Q: What is the target, and where does the binder sit?

A: It is a GTP-binding protein from Pseudomonadota, or possibly one domain of it. The binder, a nanobody, sits against a helical surface rich in charged side chains. Structures and outcomes here are a model's predictions, not laboratory measurements.

Q: These are the sequences, each numbered sequentially rather than by an antibody scheme.

Target: MNVDHHDLHHEFPEYAEAIHGLKISSKHFARLFDEYHALTSKVEALEDNGSPVADTELEGMKKQRLKLKDELYAMLKAGKA

Starting nanobody: DVQLVESGGGLVQAGGSLRVSCAASGRTFLLRAMGWFRQAPGKEREFVAAIRLILGDTYYADSVKGRFTISRDSAKNTVYLQMNSLKPEDTAVYYCAADTSVNSDPLDYESNYDYWGQGTQVTVSS

The two are predicted to dock like this:
């Protein structure tokens, strides 16, 4: 399976058209989307490999990911009304 | 609540090199970008360099491209500015700035930065 549990498309399947549209029309959304994906990939790689980083560093990355997810959701919700 | 502390400023001869550091503390998971601005006596504060902390992409003022390099220590909440081929016109107080805002474009506009350090003096003698 190529899709991880925290992929934005997987998280918000009802917003599939909005995600596509905003990625094209909003440079800001596209950047946040890329940041979310990059951070998700890094967190999942660290969890899968028995991470050598400190637990506090990993928890910081997870908090950042959650903040990005909330910001992306707010933009999607505003677009769908 | 984020605090920024600059260090590493000093006196250097023209053509020399200097590295300044900015250490962030507090609620650092809020940080999205960090950057450097500088202010020479009698001039407006101007953008020098910035880095987006998640993707790592960097931005430079035209006046410093090729001479200055911004970087970060991924294990620390610290950003560095390596300044090479220094000129007397690089003399200024260098300020670290940090952005937590969703609206962090463009990175060269100082009003986009929420937190500021106290500054560190860099003096380049001819």
């Amino acid at each position: 399976m190529n899709v991880d549990h925290h992929d934005l498309h997987h998280e918000f399947p009802e917003y599939a058209e909005a995600i596509h549209g905003l990625k094209i029309s909003s440079k800001h959304f596209a950047r946040l989307f890329d940041e979310y994906h990059a951070l998700t990939s890094k967190v999942e790689a660290l969890e899968d490999n028995g991470s050598p980083v400190a637990d506090t560093e990993l928890e910081g990355m997870k908090k950042q990911r959650l903040k990005l997810k909330d910001e992306l959701y707010a933009m999607l919700k505003a677009g769908k009304a | 609540d984020v605090q920024l502390v600059e260090s590493g400023g000093g006196l250097v001869q023209a053509g020399g090199s200097l590295r300044v550091s900015c250490a962030a503390s507090g609620r650092t998971f809020l940080l999205r970008a960090m950057g450097w601005f500088r202010q020479a006596p009698g001039k407006e504060r101007e953008f020098v360099a910035a880095i987006r902390l998640i993707l790592g992409d960097t931005y430079y003022a035209d006046s410093v491209k090729g001479r200055f390099t911004i970087s970060r220590d991924s294990a620390k909440n610290t950003v560095y500015l390596q300044m090479n081929s220094l000129k007397p016109e690089d003399t200024a107080v260098y300020y670290c700035a940090a952005d937590t805002s969703v609206n962090s474009d463009p990175l060269d506009y100082e009003s986009n930065y929420d937190y500021w350090g106290q500054g560190t003096q860099v003096t380049v003698s001819s």

How do they meet?

A: The nanobody's CDR1 lies against the target's K63, Q64, K67, L68 and E71. CDR2 covers the target's R31, D34, E35 and L39, while CDR3 reaches its H28, R31 and E71. Each variant is compared with the template, the best design so far. Substitutions are always in the nanobody.

Q: What does L31S/D105W do?

A: It makes binding far less likely, by the model. In the template, L31 in CDR1 has a backbone hydrogen bond to the target's Q64, and D105 in CDR3 forms a salt bridge with the target's R31. Serine shrinks the first side chain and tryptophan removes the second's charge, but no reliable pose emerges to show which matters.

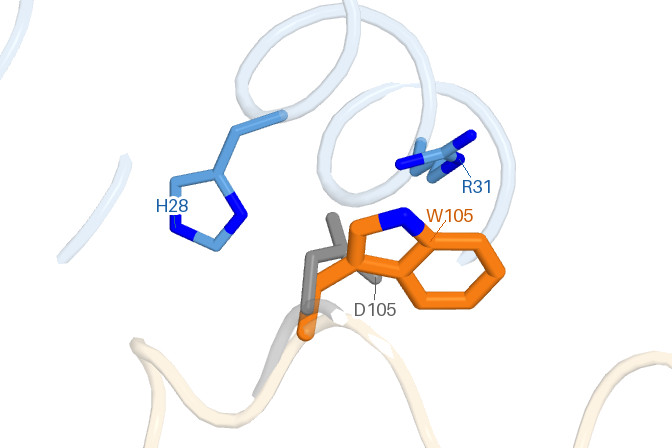
D105W near the target's H28 and R31, with the old side chain gray, the new one orange and target residues blue. These views use one predicted model apiece and draw its polar contacts as dashes; the discussion ignores those that don't recur across predictions.

Q: And L31Y/L55N/T100V?

A: The model rates it much less likely to bind and cannot place it with confidence. L55 in CDR2 normally rests against the target's D34 and E35, and polar asparagine may cover them less well. L31 changes too, as does T100 in CDR3, which only grazes the target's K67.

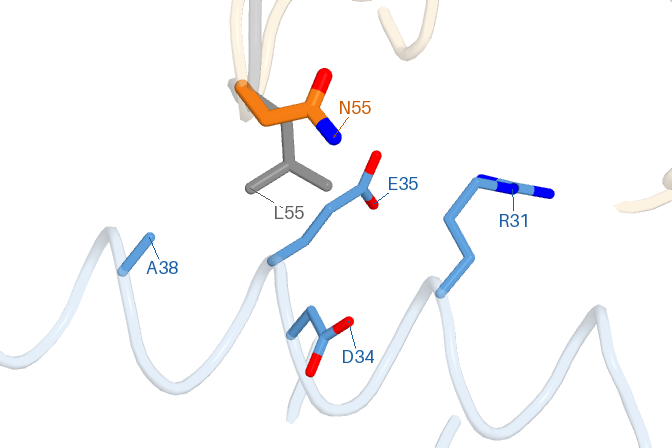
L55N, overlaid on the template's pose, with the target's R31, D34, E35 and A38.

Q: How does L30I/L31P/L55F fare?

A: Predicted binding becomes far less likely. L30 in CDR1 had leaned on the target's K67. Proline at the next position restricts the backbone, which might disturb the bond to the target's Q64, and phenylalanine adds bulk beside its D34 and E35. Without a dependable pose, these remain guesses.

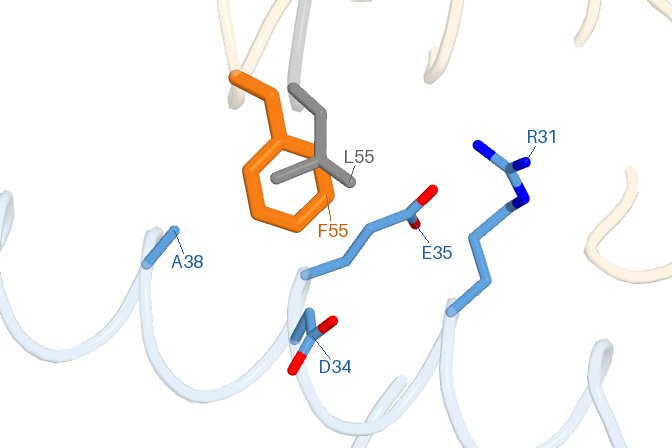
L55F beside the target's R31, D34, E35 and A38.

Q: What about I54G/D105E?

A: This variant is much less likely to bind, by the model, and its placement is uncertain. I54 in CDR2 nestles among the target's E35, L39, Q64 and L68, so glycine plausibly leaves a gap. Glutamate keeps the charge of D105, though on a longer side chain.

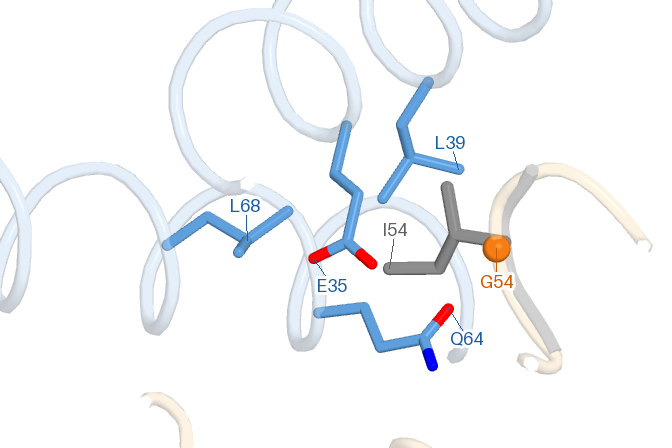
I54G, overlaid on the template's pose, among the target's E35, L39, Q64 and L68.

Q: And L31F/I54Q?

A: The predicted chance of binding falls sharply, with no trustworthy pose. Glutamine brings a polar amide to where isoleucine touched the target's L39 and L68, probably a poor match for leucines. The larger ring replacing L31 could also contribute.

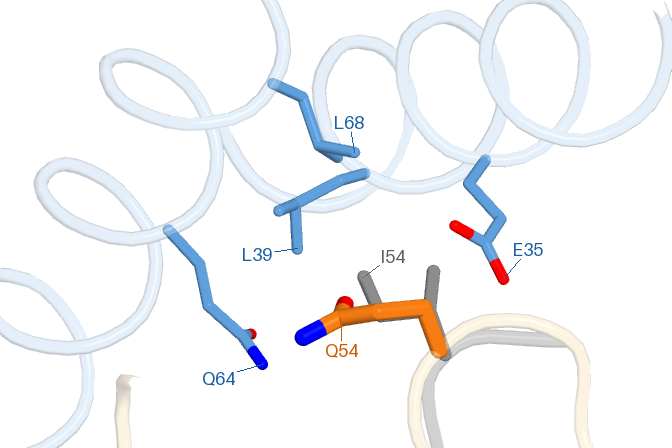
I54Q, overlaid on the template's pose, with the target's E35, L39, Q64 and L68.

Q: What happens with L31F/R52Y/L55N?

A: By the model, it is far less likely to bind. R52 in CDR2 lies against the target's R31, positive beside positive, and tyrosine removes that pairing. But the leucines by the target's Q64 and by its D34 and E35 go as well, and no clear pose separates the effects.

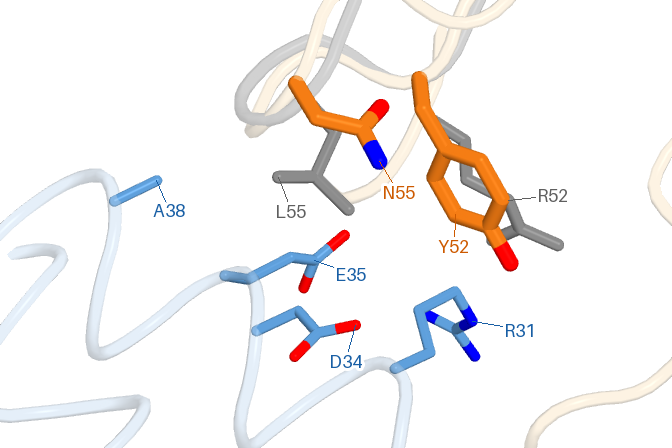
L55N/R52Y, overlaid on the template's pose, near the target's R31, D34, E35 and A38.

Q: How about V102R/D105W?

A: Binding looks much less likely to the model, which settles on no firm arrangement. V102 in CDR3 fits against the target's H28 and E71, with a backbone hydrogen bond to that histidine. Arginine may be too long there, while tryptophan cannot form the salt bridge from D105 to the target's R31.

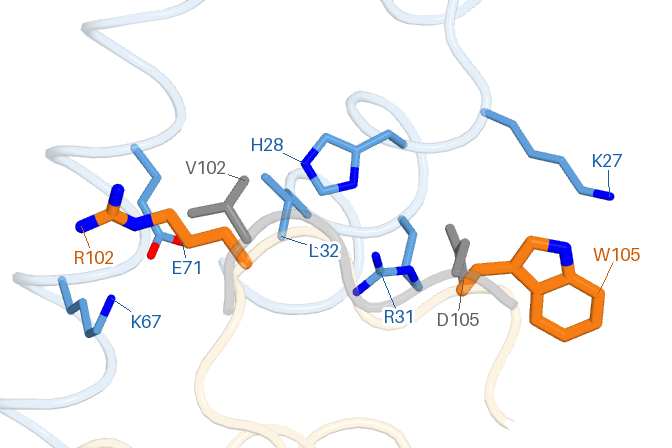
V102R/D105W, overlaid on the template's pose, with the target's H28, R31, K67 and E71.

Q: What does F29Y/R52Y do?

A: It is more likely to bind, by the model, and becomes the template. In CDR1, Y29 keeps the phenylalanine's contact with the target's K63 and adds its G60. Y52 still lies against the target's R31, now without a competing positive charge, which may help.

Other contacts shift. The nanobody's D57 gains a salt bridge to the target's R31 as D105 loses its own. The nanobody's R32 gives up its bridge to the target's E71 and meets its E35. T100 gains a backbone hydrogen bond to the target's K67, and V102 stops packing against the target's H28. Neither tyrosine can be credited alone.

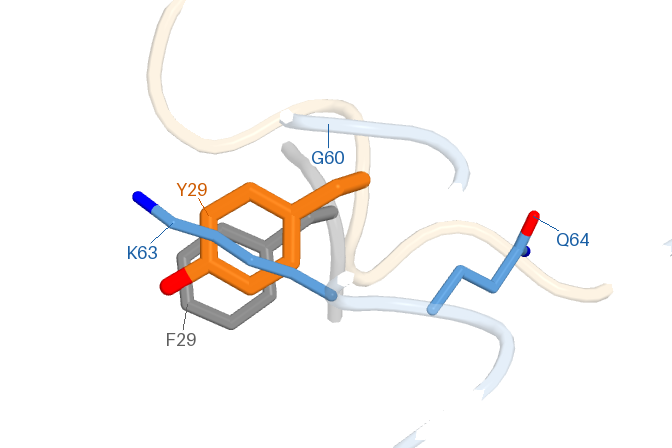
F29Y beside the target's G60, K63 and Q64.

Q: And T100E/D105N?

A: The model finds it less likely to bind. E100 only brushes the target's K67 despite their opposite charges, losing threonine's backbone hydrogen bond. N105 makes no lasting contact, whereas D105 in this template hydrogen-bonds to the target's H28. The nanobody's S104 now rests on that histidine, but its R32 packing against the target's E35 is lost. The missing bonds may explain the decline.

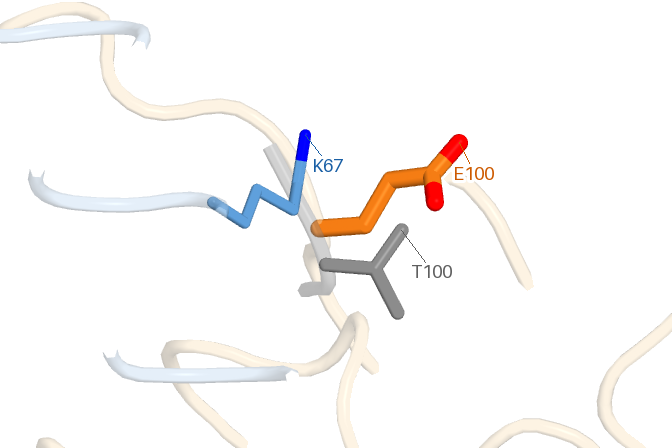
T100E next to the target's K67.

Q: What comes of R32Y/Y52F/V102K?

A: A variant far less likely to bind, in the prediction, and without a reliable pose. Replacing R32 in CDR1 removes a positive charge near the target's R31, but also a salt bridge to its E35. Position 52 loses its hydroxyl, and lysine replaces a valine that touched the target's positive K67 as well as its E71.

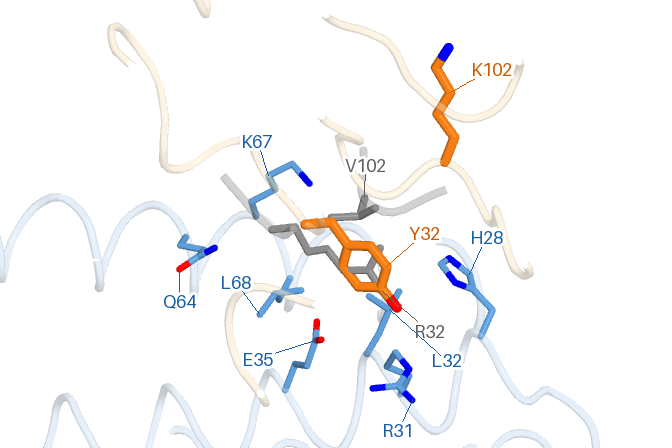
R32Y/V102K with the target's H28, R31, E35 and K67.

Q: And L55F/D57G/D105L?

A: Its modelled likelihood of binding drops steeply, and no convincing pose remains. Glycine removes the salt bridge from D57 in CDR2 to the target's R31, and leucine's side chain cannot hydrogen-bond to the target's H28 as D105 could. The ring replacing L55 may also fit poorly.

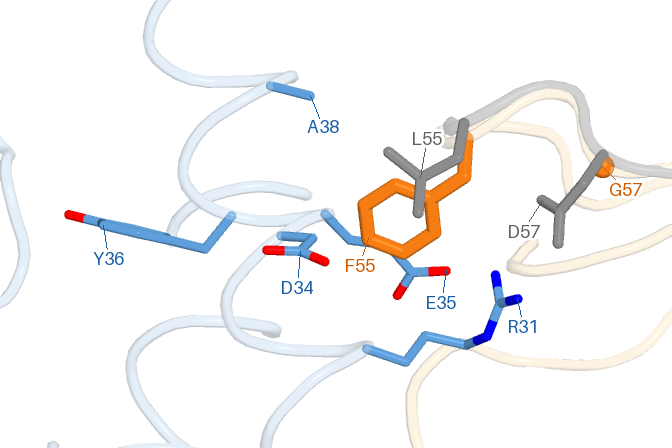
L55F/D57G, overlaid on the template's pose, near the target's R31, D34 and E35.

Q: How does R32Y/Y52N compare?

A: It is much less likely to bind, by the model. The nanobody again gives up its salt bridge to the target's E35, and small asparagine replaces the ring lying on the target's R31. Either loss could matter, but the pose is too uncertain to tell.

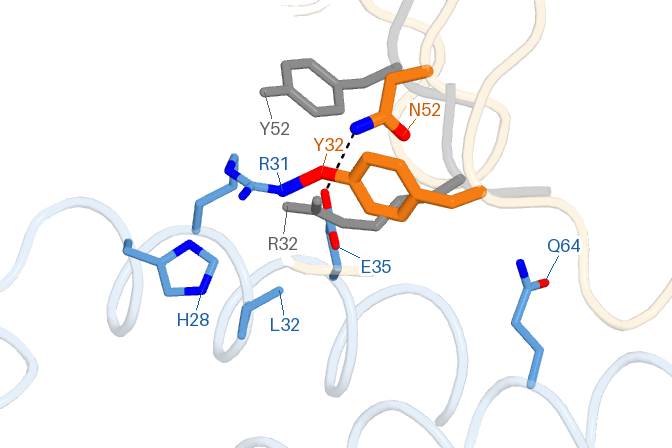
R32Y/Y52N with the target's H28, R31, L32 and E35.

Q: What about L30M/S104N?

A: The model judges it more likely to bind, so it is the new template. M30 lightly touches the target's Q64 and K67, where leucine packed against that lysine. In CDR3, N104 skims the target's H28 just as serine did. These contacts do not explain the gain.

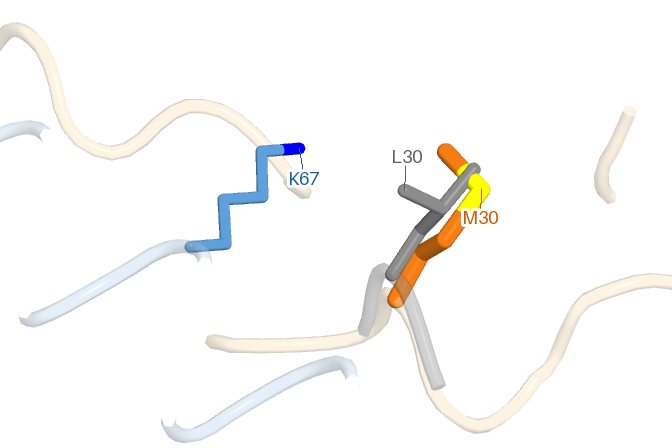
L30M beside the target's K67.

Q: And M30N/N103E/Y109D?

A: Binding becomes more likely, by the model, and all three substitutions carry forward. N30 keeps the faint contact with the target's Q64 and K67. In CDR3, E103 loses asparagine's backbone hydrogen bond to the target's H28 and sits near its like-charged E71. Position 109 has no persistent contact before or after. The added negative charge might suit this lysine- and arginine-rich face, but the contacts offer no clear reason.

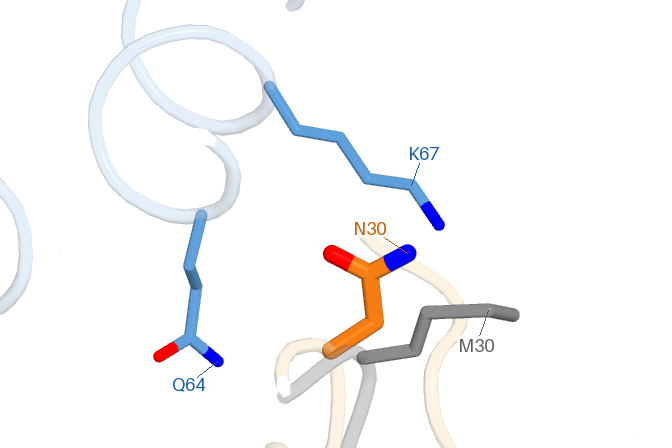
M30N near the target's Q64 and K67.

Q: What does Y29F/I54W/T100D do?

A: It leaves the nanobody far less likely to bind, by the model. F29 keeps the target's G60 but loses its K63. W54 rests on the target's L39 instead of its E35 and Q64, and the nanobody's L31 loses its backbone bond to that glutamine. D100 retains the backbone bond to the target's K67, and D105 regains a salt bridge to its R31. Tryptophan's bulk may displace the loops, though it is not tested alone.

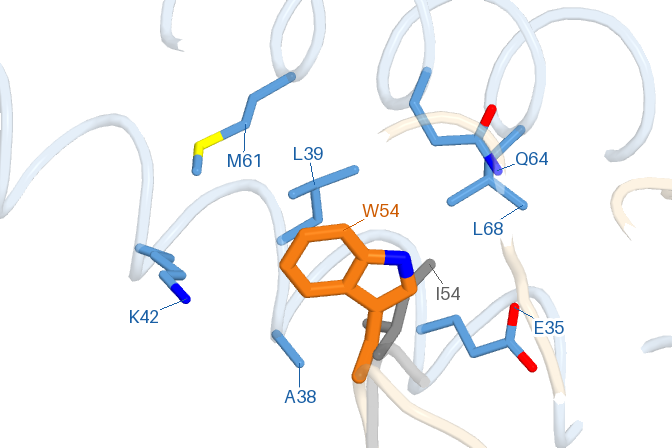
I54W among the target's E35, L39, Q64 and L68.

Q: And N30L/Y52R/E103D?

A: The prediction is that it is much less likely to bind. R52 again puts positive charge against the target's R31, and both the salt bridge from the nanobody's D57 and a hydrogen bond from its Y59 to that arginine disappear, suggesting the charge disrupts them. L30 just grazes the target's K67, and D103 its H28. V102 loses its packing against the target's K67, while Y29 gains a backbone bond to its Q64.

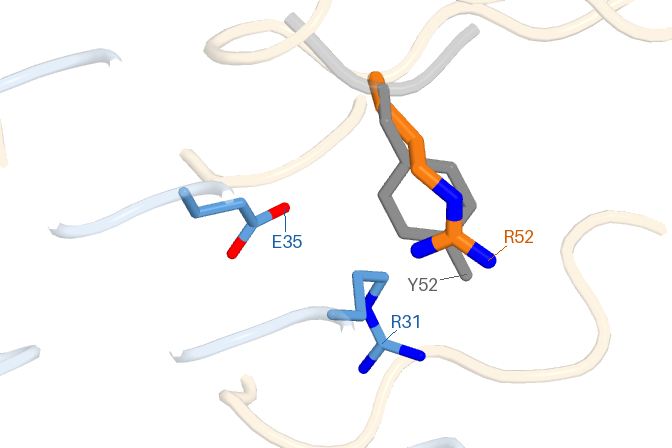
Y52R beside the target's R31 and E35.

Q: How does E103R/D105W fare?

A: By the model, binding is far less likely. R103 removes the like-charge pairing with the target's E71 but hardly touches it or the target's H28. W105 both hydrogen-bonds to and packs against that histidine, as aspartate did. V102 adds contact with the target's L68, and the nanobody's R32 no longer crowds the target's R31. The contacts leave the drop unexplained, though losing two negative charges may matter.

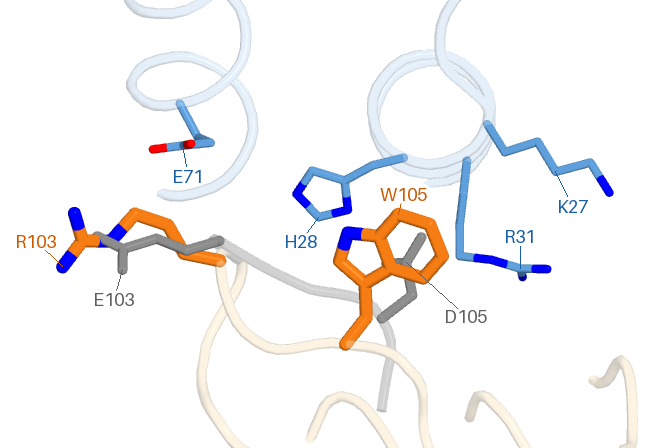
E103R/D105W near the target's K27, H28, R31 and E71.

Q: What about Y29T/D57S?

A: The model makes it much less likely to bind and finds no secure pose. Threonine lacks the ring that spanned the target's G60 and K63, and serine lacks the charge that paired with its R31. Either could be responsible.

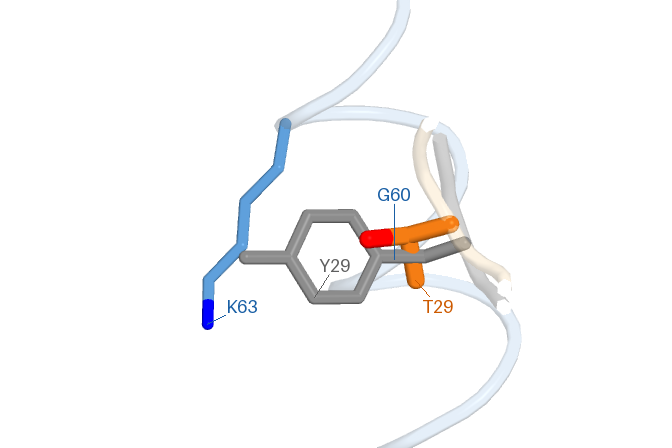
Y29T, overlaid on the template's pose, with the target's G60 and K63.

Q: Which design is best overall?

A: The one carrying F29Y/L30N/R52Y/N103E/S104N/Y109D. By the model, it is far more likely to bind than the start, although its interface is predicted with only moderate confidence.

Final nanobody: DVQLVESGGGLVQAGGSLRVSCAASGRTYNLRAMGWFRQAPGKEREFVAAIYLILGDTYYADSVKGRFTISRDSAKNTVYLQMNSLKPEDTAVYYCAADTSVENDPLDDESNYDYWGQGTQVTVSS

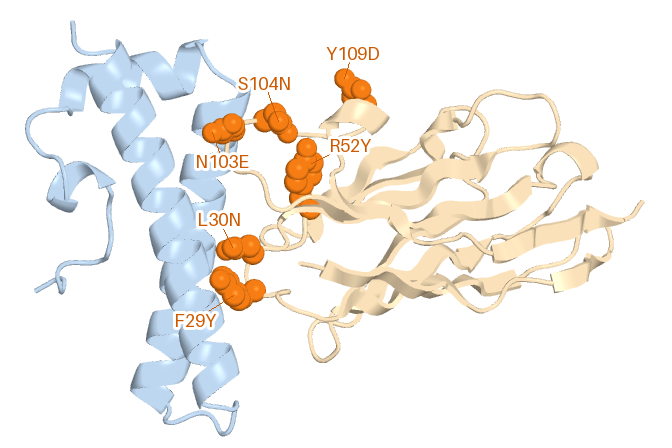
The final complex, with the target pale blue, the nanobody pale orange and side chains that differ from the start as orange spheres.

Q: What does this target want from a binder?

A: Every variant combines substitutions, so single-position preferences are inferences. Around the target's R31, the predictions favor a neutral ring at nanobody position 52, an acid at 57 and a hydrogen bond from Y59. Around the target's E35, they favor the nanobody's positive R32 and its aliphatic I54 and L55.

On the other helix, they favor the nanobody's Y29 against the target's G60 and K63, with L31 and T100 making backbone bonds to the target's Q64 and K67. Compact V102 and acidic D105 hold CDR3 against the target's H28. Nanobody position 30 is more tolerant, accepting methionine or asparagine.

The predictions argue against restoring arginine at 52, adding positive charge at 102 or 103, making 54 tiny, polar or bulky, and replacing L31, R32, L55, D57 or D105. They favor keeping these contacts over removing every like-charge pairing, since the best design still has several.